Designing a minibinder against a Bacillota dUTPase

This site on a Bacillota dUTPase posed a problem of mixed chemistry. Aliphatic side chains lay among glutamates along a helix, while the loop beyond it set aromatic rings beside lysines. A binder had to cover nonpolar surface while accommodating charges of both signs.

Target sequence: MDKLEKIFYLQKKLDDKIIQQRNVEFDLEIWIEKEVLAIISELAELLNETNFKWWKNPKKIDNSAIKGEIIDVFHFVISICLKVGITPQELYDAYLDKNKENILRQEGLTEKKGYSLNE

Starting minibinder, 90 residues: GSSSSISEEERKERKEILELAFDVAKLLVKGYNLIKPDELDKLLDQAMAVFKKAAEEDLKDKKIRKEIIKELRKIKKELKKAIKEAAAAQ

A model of the two together, with the target as the first chain:
């Protein structure tokens, strides 16, 4: 089992355990909404670990805490993937396609190609 | 023992919580460089606390859902007011 497959496998076991312990079954729409709320909360926690508040004195950055919040967000993203039926192979392939598209878009902007964003 | 289906009220309130959370987040972004720092700091802390509450609490509990909705609506109203006041002061 490669690392991405193991991540999906372990996330599914965790999700199944939570569902069993909480004795809950929600349809897909509710699960996505719940997971999105969790992601919003973890992004707020990530911001709190930075010096994004320009009006406050900078604090010492705790990189371990930042990494932890990023991993928390990642857990929820993988959980959504499982709920919508994205497999590890599909995620990998889709990432490669998006990465190529993003590189081409960046090259278009560099070459003064008409990028559609009105900034 | 009962699980599975949720009432129409619960479904509607869960949806409202999500919409309010996004509204508050958008207003925080809009007001980030406009609202007075002391006021922004207070509103931001309140919003983040409610986001955490919405993510962690059991939303099957009607009292919890209504409390979260009330808190988000209050923060949204205060953010709109603070942004309006900051714009008028320019």
């Amino acid at each position: 089992m490669d690392k991405l497959e193991k991540i999906f496998y372990l996330q599914k076991k965790l999700d199944d355990k939570i569902i069993q312990q909480r004795n809950v079954e929600f349809d897909l729409e509710i699960w996505i909404e719940k997971e999105v709320l969790a992601i919003i909360s973890e992004l707020a926690e990530l911001l709190n670990e930075t010096n994004f508040k320009w009006w406050k004195n900078p604090k010492k950055i705790d990189n371990s805490a930042i990494k932890g919040e990023i991993i928390d967000v990642f857990h929820f993203v993988i959980s959504i993937c499982l709920k919508v039926g994205i497999t590890p192979q599909e995620l990998y392939d889709a990432y490669l396609d998006k990465n190529k598209e993003n590189i081409l878009r960046q090259e278009g902007l560099t070459e003064k190609k008409g990028y559609s964003l009105n900034e | 023992g009962s699980s599975s289906s949720i009432s129409e009220e619960e479904r509607k309130e869960r949806k409202e919580i999500l919409e309010l959370a996004f509204d508050v987040a958008k207003l925080l972004v809009k007001g980030y460089n406009l609202i007075k720092p002391d006021e922004l700091d207070k509103l931001l802390d309140q919003a983040m606390a409610v986001f955490k509450k919405a993510a962690e609490e059991d939303l099957k509990d009607k009292k919890i859902r209504k409390e979260i909705i009330k808190e988000l609506r209050k923060i949204k109203k205060e953010l709109k007011k603070a942004i309006k006041e900051a714009a008028a002061a320019q």

All structures and binding effects described here were computed, and none was measured. The starting binder met the site mainly through its first two helices. Each step introduced mutations into the incumbent, the best binder design up to that point.

1. L44I changed a helix 2 leucine that rested against target Phe52 and Trp55. The variant, set against the incumbent, was predicted to be an equivalent binder. Ile44 touched the same rings, suggesting that either branching pattern fitted there. The starting design was kept.

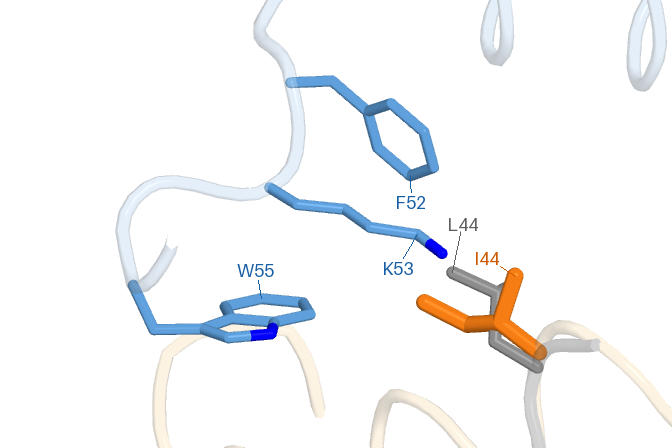
L44I beside target Phe52, Lys53 and Trp55, with the old side chain gray, the new one orange and target residues blue. These views use one predicted model apiece and draw its polar contacts as dashes; the text counts only contacts that most of the models share.

2. M48F replaced a helix 2 methionine lying against target Ala44 and Phe52. In this variant, the modelled interaction was greatly strengthened. Phe48 kept both partners and also reached target Asn48, and its broad, rigid ring probably filled the space over the small alanine better than a flexible chain. M48F was carried forward.

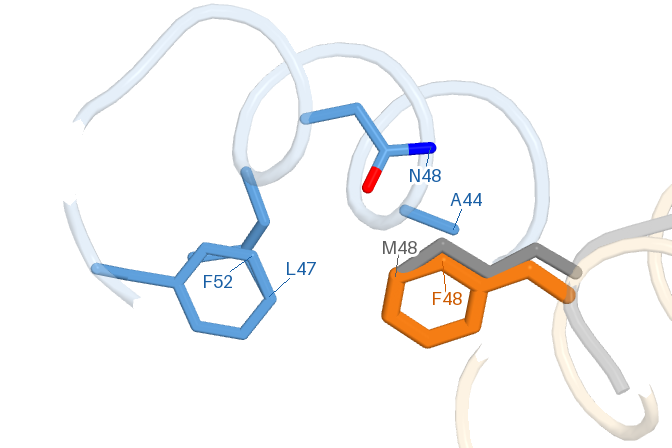
M48F with target Ala44, Leu47, Asn48 and Phe52.

3. L18M+D41E+F48Y altered both contact helices. Leu18 had touched target Glu33, Val36 and Leu37; Asp41 had paired with target Lys53 and Lys56 beside Trp55; Phe48 had covered target Ala44, Asn48 and Phe52. Here the mutations sharply lowered predicted binding and were dropped. Met18 lost Val36, while Glu41 kept its salt bridges and added a hydrogen bond to Trp55. Tyr48 left Asn48 and Phe52 and hydrogen-bonded to target Glu45, and binder Ile17 and Phe22 lost their contacts. The hydroxyl may have drawn the ring out of place, though its effect was not isolated.

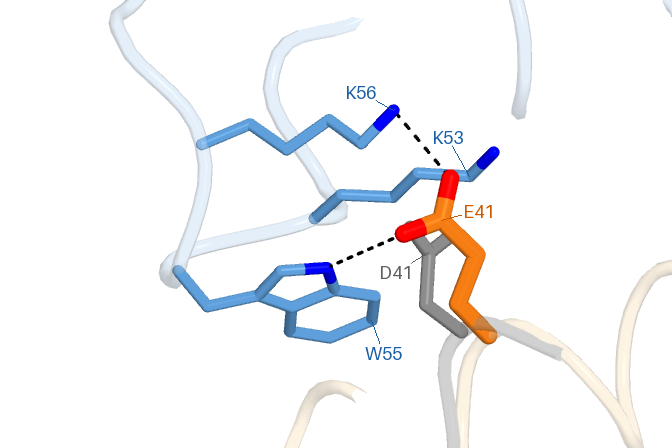
D41E with target Lys53, Trp55 and Lys56.

4. K52R exchanged a helix 2 lysine that formed a salt bridge with target Glu45. The prediction was that, should K52R be made, recognition would deteriorate severely. Arg52 only grazed target Ser41 and Glu45. Binder Phe48 gained target Leu47, but binder Arg11 lost its bridge to target Glu29, hinting that the bulkier cation shifted the pose. Lys52 stayed.

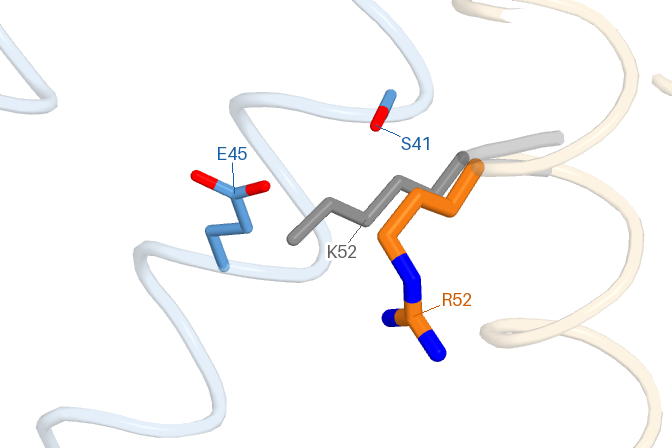
K52R with target Ser41 and Glu45.

5. Y32R+A54L+K60G changed Tyr32, which hydrogen-bonded to the backbone of target Phe52 and lay against Phe52, Trp54 and Trp55; Ala54, which brushed target Leu37; and Lys60, which leaned on target Phe26. Set against the incumbent, the variant was a far weaker binder in the model and was discarded. No reliable placement emerged. Removing a ring from the aromatic cluster was one plausible cause, alongside crowding at position 54 or a looser loop.

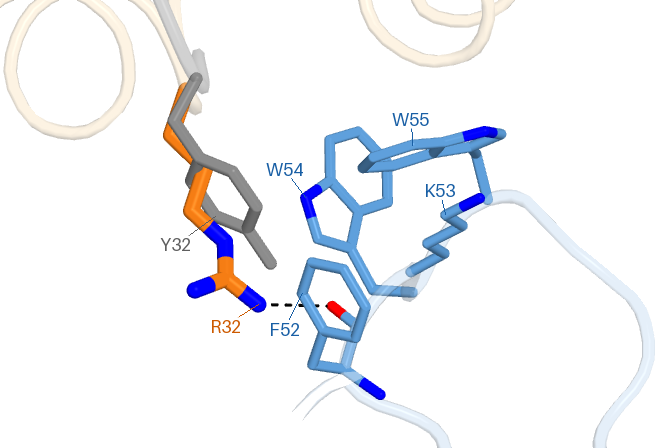
Y32R with target Phe52, Lys53, Trp54 and Trp55.

6. F51T replaced a helix 2 ring that sat on target Ile40. In this variant, the computed interaction was weakened. Thr51 still reached Ile40, but presumably buried less of it, and threonine is also less suited to a helix. Phe51 was retained.

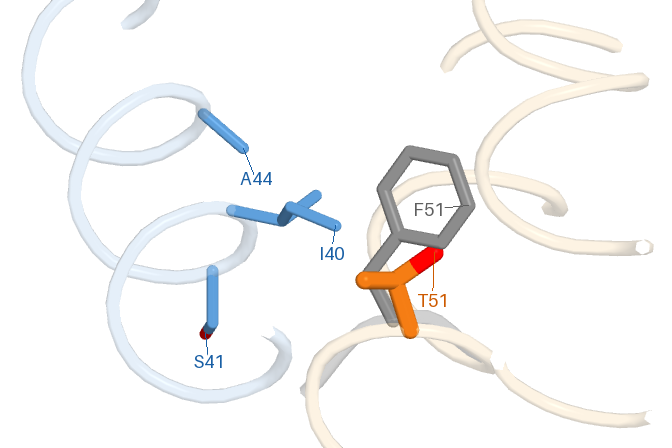
F51T with target Ile40, Ser41 and Ala44.

7. L59I changed a loop leucine in marginal contact with target Leu37. Here the mutation lowered predicted binding steeply, and Leu59 stayed. The complex could not be modelled with confidence, and so slight an original contact did not explain the loss. Branching nearer the backbone may have disturbed the binder's own loop.

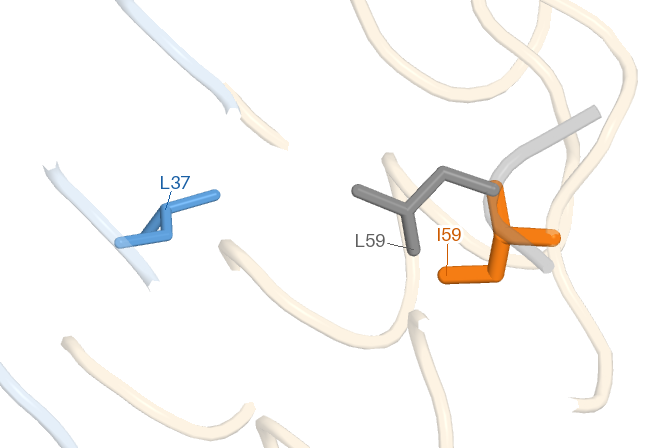
L59I laid onto the earlier design's pose, with target Leu37.

8. F51S returned to the phenylalanine over target Ile40. Were this mutation made, recognition was expected to deteriorate. Ser51 only skimmed target Ile40 and Ser41, which suggested, as threonine had, that a small polar group could not replace the ring's nonpolar surface. The incumbent stood.

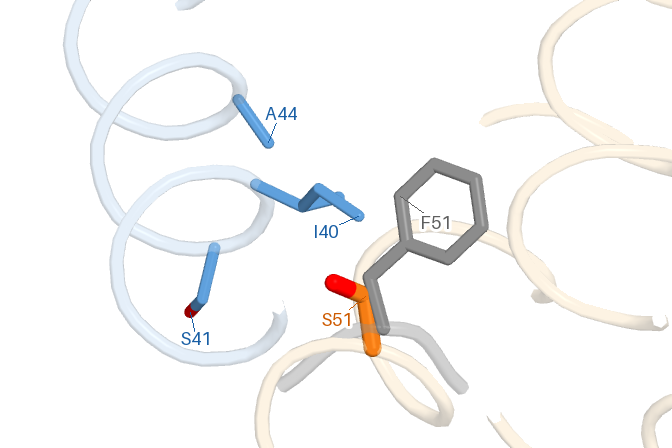
F51S with target Ile40, Ser41 and Ala44.

9. I6L+R11D+F51Y changed Ile6, a loop residue on target Ile30; Arg11, salt-bridged from helix 1 to target Asp27 and Glu29; and Phe51, on target Ile40. Compared with the incumbent, the variant was a weaker predicted binder and was set aside. Leu6 kept Ile30, and Tyr51 touched target Ile40 and Ser41, but Asp11 had no stable partner. Charge reversal beside the target's carboxylates seemed the likeliest cost, although it was not tested alone.

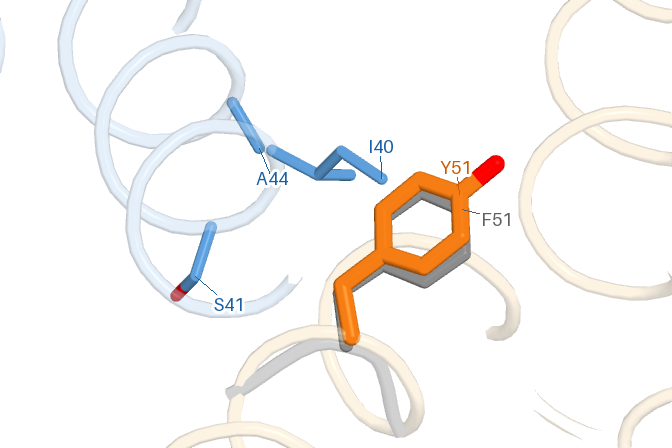
F51Y with target Ile40, Ser41 and Ala44.

10. S2E changed a serine near the binder's N terminus that had no lasting target contact. In this variant, the modelled interaction was preserved. Glu2 found no partner either, so its charge probably stayed in solvent. The mutation was not carried forward.

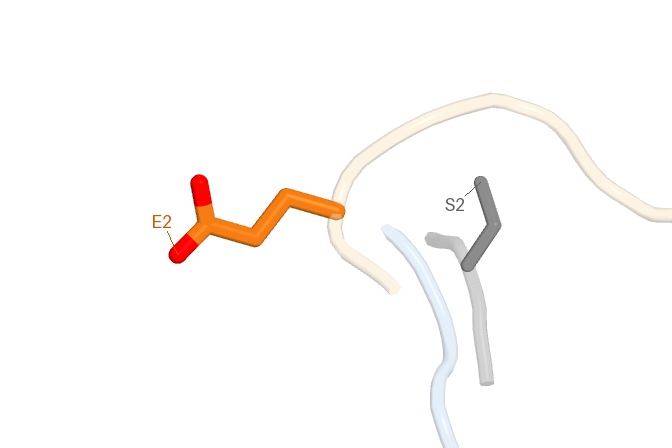
S2E, with the old binder laid onto the new pose and no target residue near enough to draw.

11. S2Y+F48Y+K52R altered the free Ser2, the Phe48 ring on target Ala44, Asn48 and Phe52, and the Lys52 bridge to target Glu45. Here the combination greatly lowered computed binding and was rejected. There was no trustworthy pose to inspect. K52R had been costly alone and might have sufficed, while Tyr48 remained a suspect.

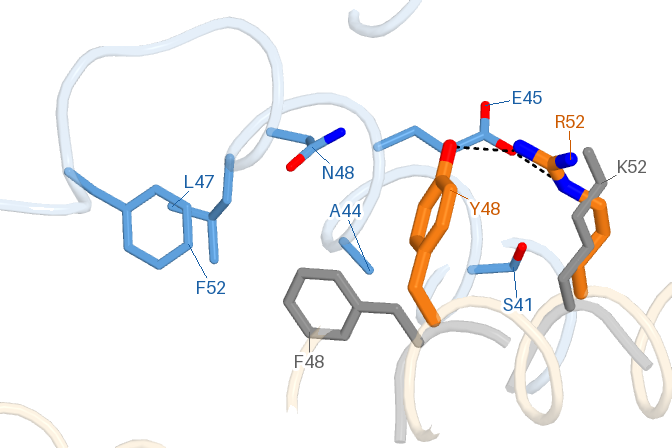
F48Y+K52R with target Ser41, Ala44, Glu45, Leu47, Asn48 and Phe52.

12. G1E+R11F+K60Q changed Gly1, which had no steady partner; Arg11, paired with target Asp27 and Glu29; and Lys60, against target Phe26. With these mutations made, recognition was predicted to deteriorate markedly. Glu1 remained free and Gln60 kept Phe26, while Phe11 traded the salt bridges for contact with target Ile30. As in step 9, the result was consistent with a need for positive charge at position 11, without isolating it. The incumbent was kept.

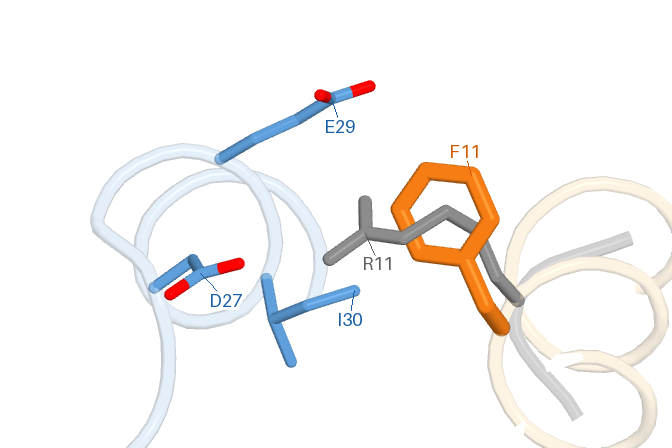
R11F with target Asp27, Glu29 and Ile30.

13. P37F replaced a proline early in helix 2 that lay against target Trp54 and Trp55. The variant, set against the incumbent, was computed to be an equivalent binder. Phe37 met the same tryptophans, so the larger ring apparently added little to what proline supplied. Pro37 stayed.

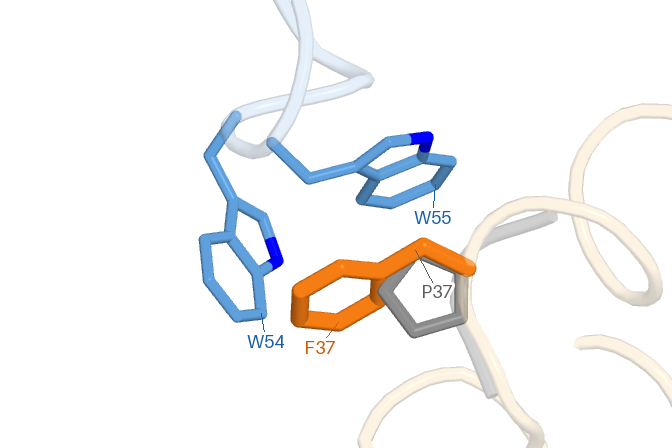
P37F with target Trp54 and Trp55.

14. F22L+K26R+L44I changed Phe22, which reached from helix 1 to target Val36 and Ile40; Lys26, which had no stable target contact; and Leu44, on target Phe52 and Trp55. In this variant, the predicted interaction was strengthened, and it became the incumbent. Leu22 only brushed Ile40, Arg26 stayed free and Ile44 kept both rings. The contacts did not explain the gain. Since L44I alone had been neutral in the starting design, the helix 1 mutations or the combination may have been responsible.

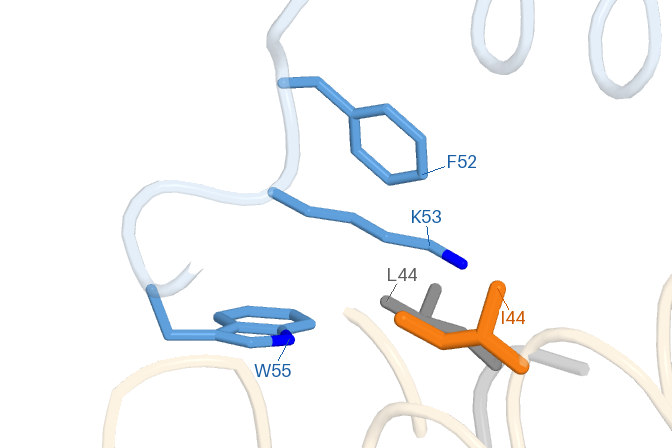
L44I with target Phe52, Lys53 and Trp55.

15. E19K+L22Q+E71D changed Leu22, at the edge of target Ile40, along with Glu19 in helix 1 and Glu71 in helix 3, neither in steady target contact. Here the mutations raised predicted binding, and all were carried forward. None of the new side chains held a target contact, and binder Phe51 and Ala55 lost touch with target Ser41 and Ala38, respectively. The contacts again offered no explanation, though a less negative helix 1 might have suited the acidic target helix at a distance.

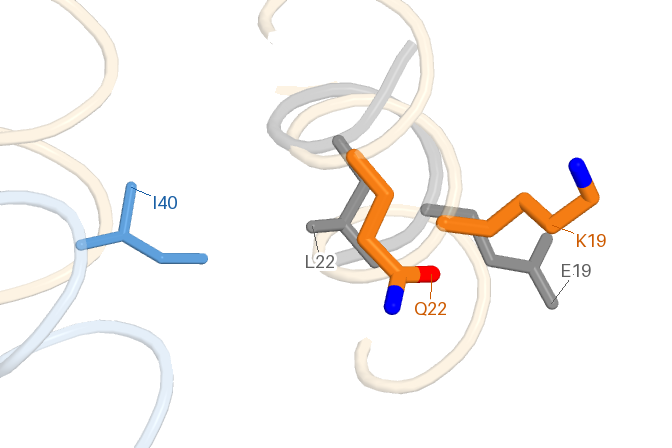
L22Q+E19K with target Ile40.

16. S2A+L18R+L40Y changed Ser2, now grazing target Glu25; Leu18, on target Glu33 and Leu37; and Leu40, on target Trp55. Should these mutations be made, the model indicated, recognition would deteriorate. Ala2 was free, Tyr40 kept Trp55, and Arg18 bridged to Glu33 and touched target Val36 but left Leu37. Binder Ala54 and Ala55 gained backbone hydrogen bonds to target Lys34, and Ala54 met Leu37. However, binder Ile6, Lys15 and Tyr32 lost, respectively, packing with target Phe26, a bridge to Glu33 and a backbone hydrogen bond to target Trp54. The new contacts seemed to come at the expense of better ones, and the incumbent remained.

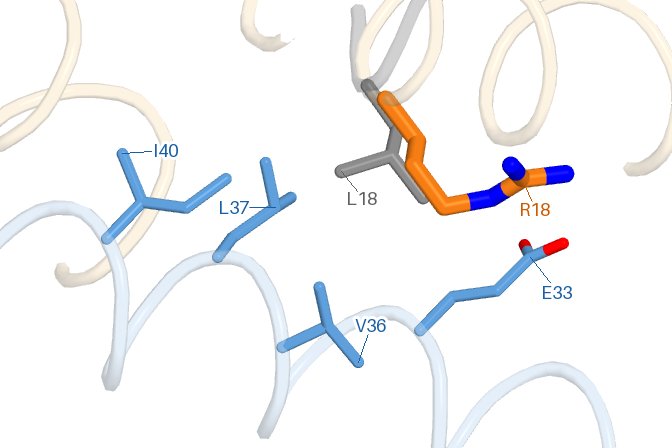
L18R with target Glu33, Val36, Leu37 and Ile40.

17. S3K+E10W+K60L changed Ser3, lightly touching target Glu25; Glu10, unengaged in helix 1; and Lys60, on target Phe26. Against the incumbent, the variant was modelled as a weaker binder and was not kept. Lys3 had no partner, Trp10 lay on target Phe26 and Ile30, and Leu60 met target Val24 and Phe26. The added nonpolar contact left the loss unexplained, although the replaced charges may have helped to organize the binder itself.

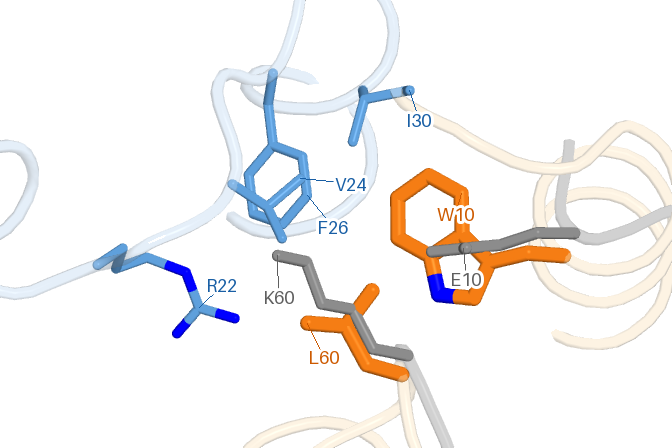
K60L+E10W with target Arg22, Val24, Phe26 and Ile30.

18. I17V+A21V+Y32F lay wholly in helix 1. Ile17 had rested on target Leu37, Ala21 had just reached it, and Tyr32 had packed against and hydrogen-bonded with target Phe52 and Trp54. In this variant, the computed interaction was preserved. Val17 lost contact, but Val21 met target Leu37 and Ile40, and binder Ala55 also gained Leu37. Phe32 lay against target Phe52, Trp54 and Trp55 without the hydrogen bonds. Gains and losses may have cancelled, and the incumbent was unchanged.

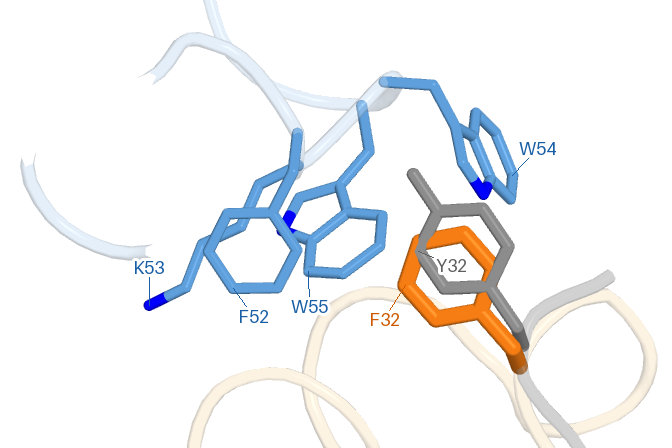
Y32F with target Phe52, Lys53, Trp54 and Trp55.

The best design was the one from step 15, carrying E19K+F22Q+K26R+L44I+M48F+E71D relative to the start. It was predicted to bind far better than the starting design, with a confidently modelled interface.

Final sequence: GSSSSISEEERKERKEILKLAQDVARLLVKGYNLIKPDELDKLIDQAFAVFKKAAEEDLKDKKIRKEIIKDLRKIKKELKKAIKEAAAAQ

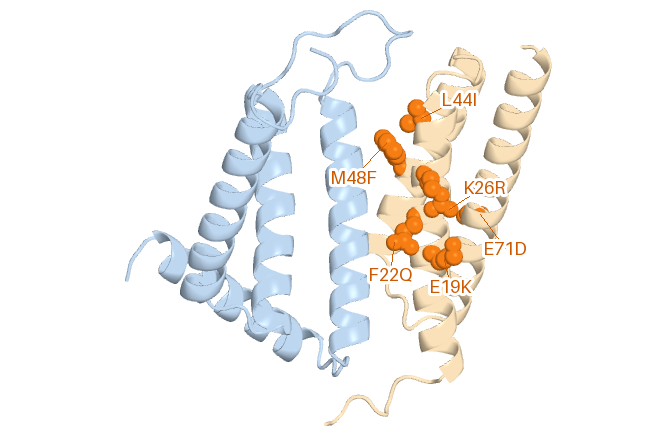
The final complex, with the target pale blue, the binder pale orange and side chains that differ from the start as orange spheres.

The predictions favored a nonpolar core with complementary charges around it. The clearest preferences were for phenylalanine at binder position 48, over target Ala44, Leu47, Asn48 and Phe52, and at position 51, over target Ile40. Binder Tyr32, Pro37, Leu40 and Ile44 covered the target's aromatic loop, where several swaps among hydrophobic side chains were tolerated, while the aliphatic Ile17 and Leu18 covered target Leu37. Binder Arg11 and Lys15 supplied positive charge to target Asp27, Glu29 and Glu33, and binder Asp41 and Asp45 supplied negative charge to target Lys53 and Lys56. Position 22 needed no aromatic ring.

The predictions argued against small polar residues at binder position 51, and against even the conservative K52R and L59I. Less directly, since the evidence came from combined mutations, they disfavored removing Arg11, placing arginine at 18 or 32, and adding a hydroxyl to Phe48. Extra nonpolar contact at the rim was no assurance of better predicted binding.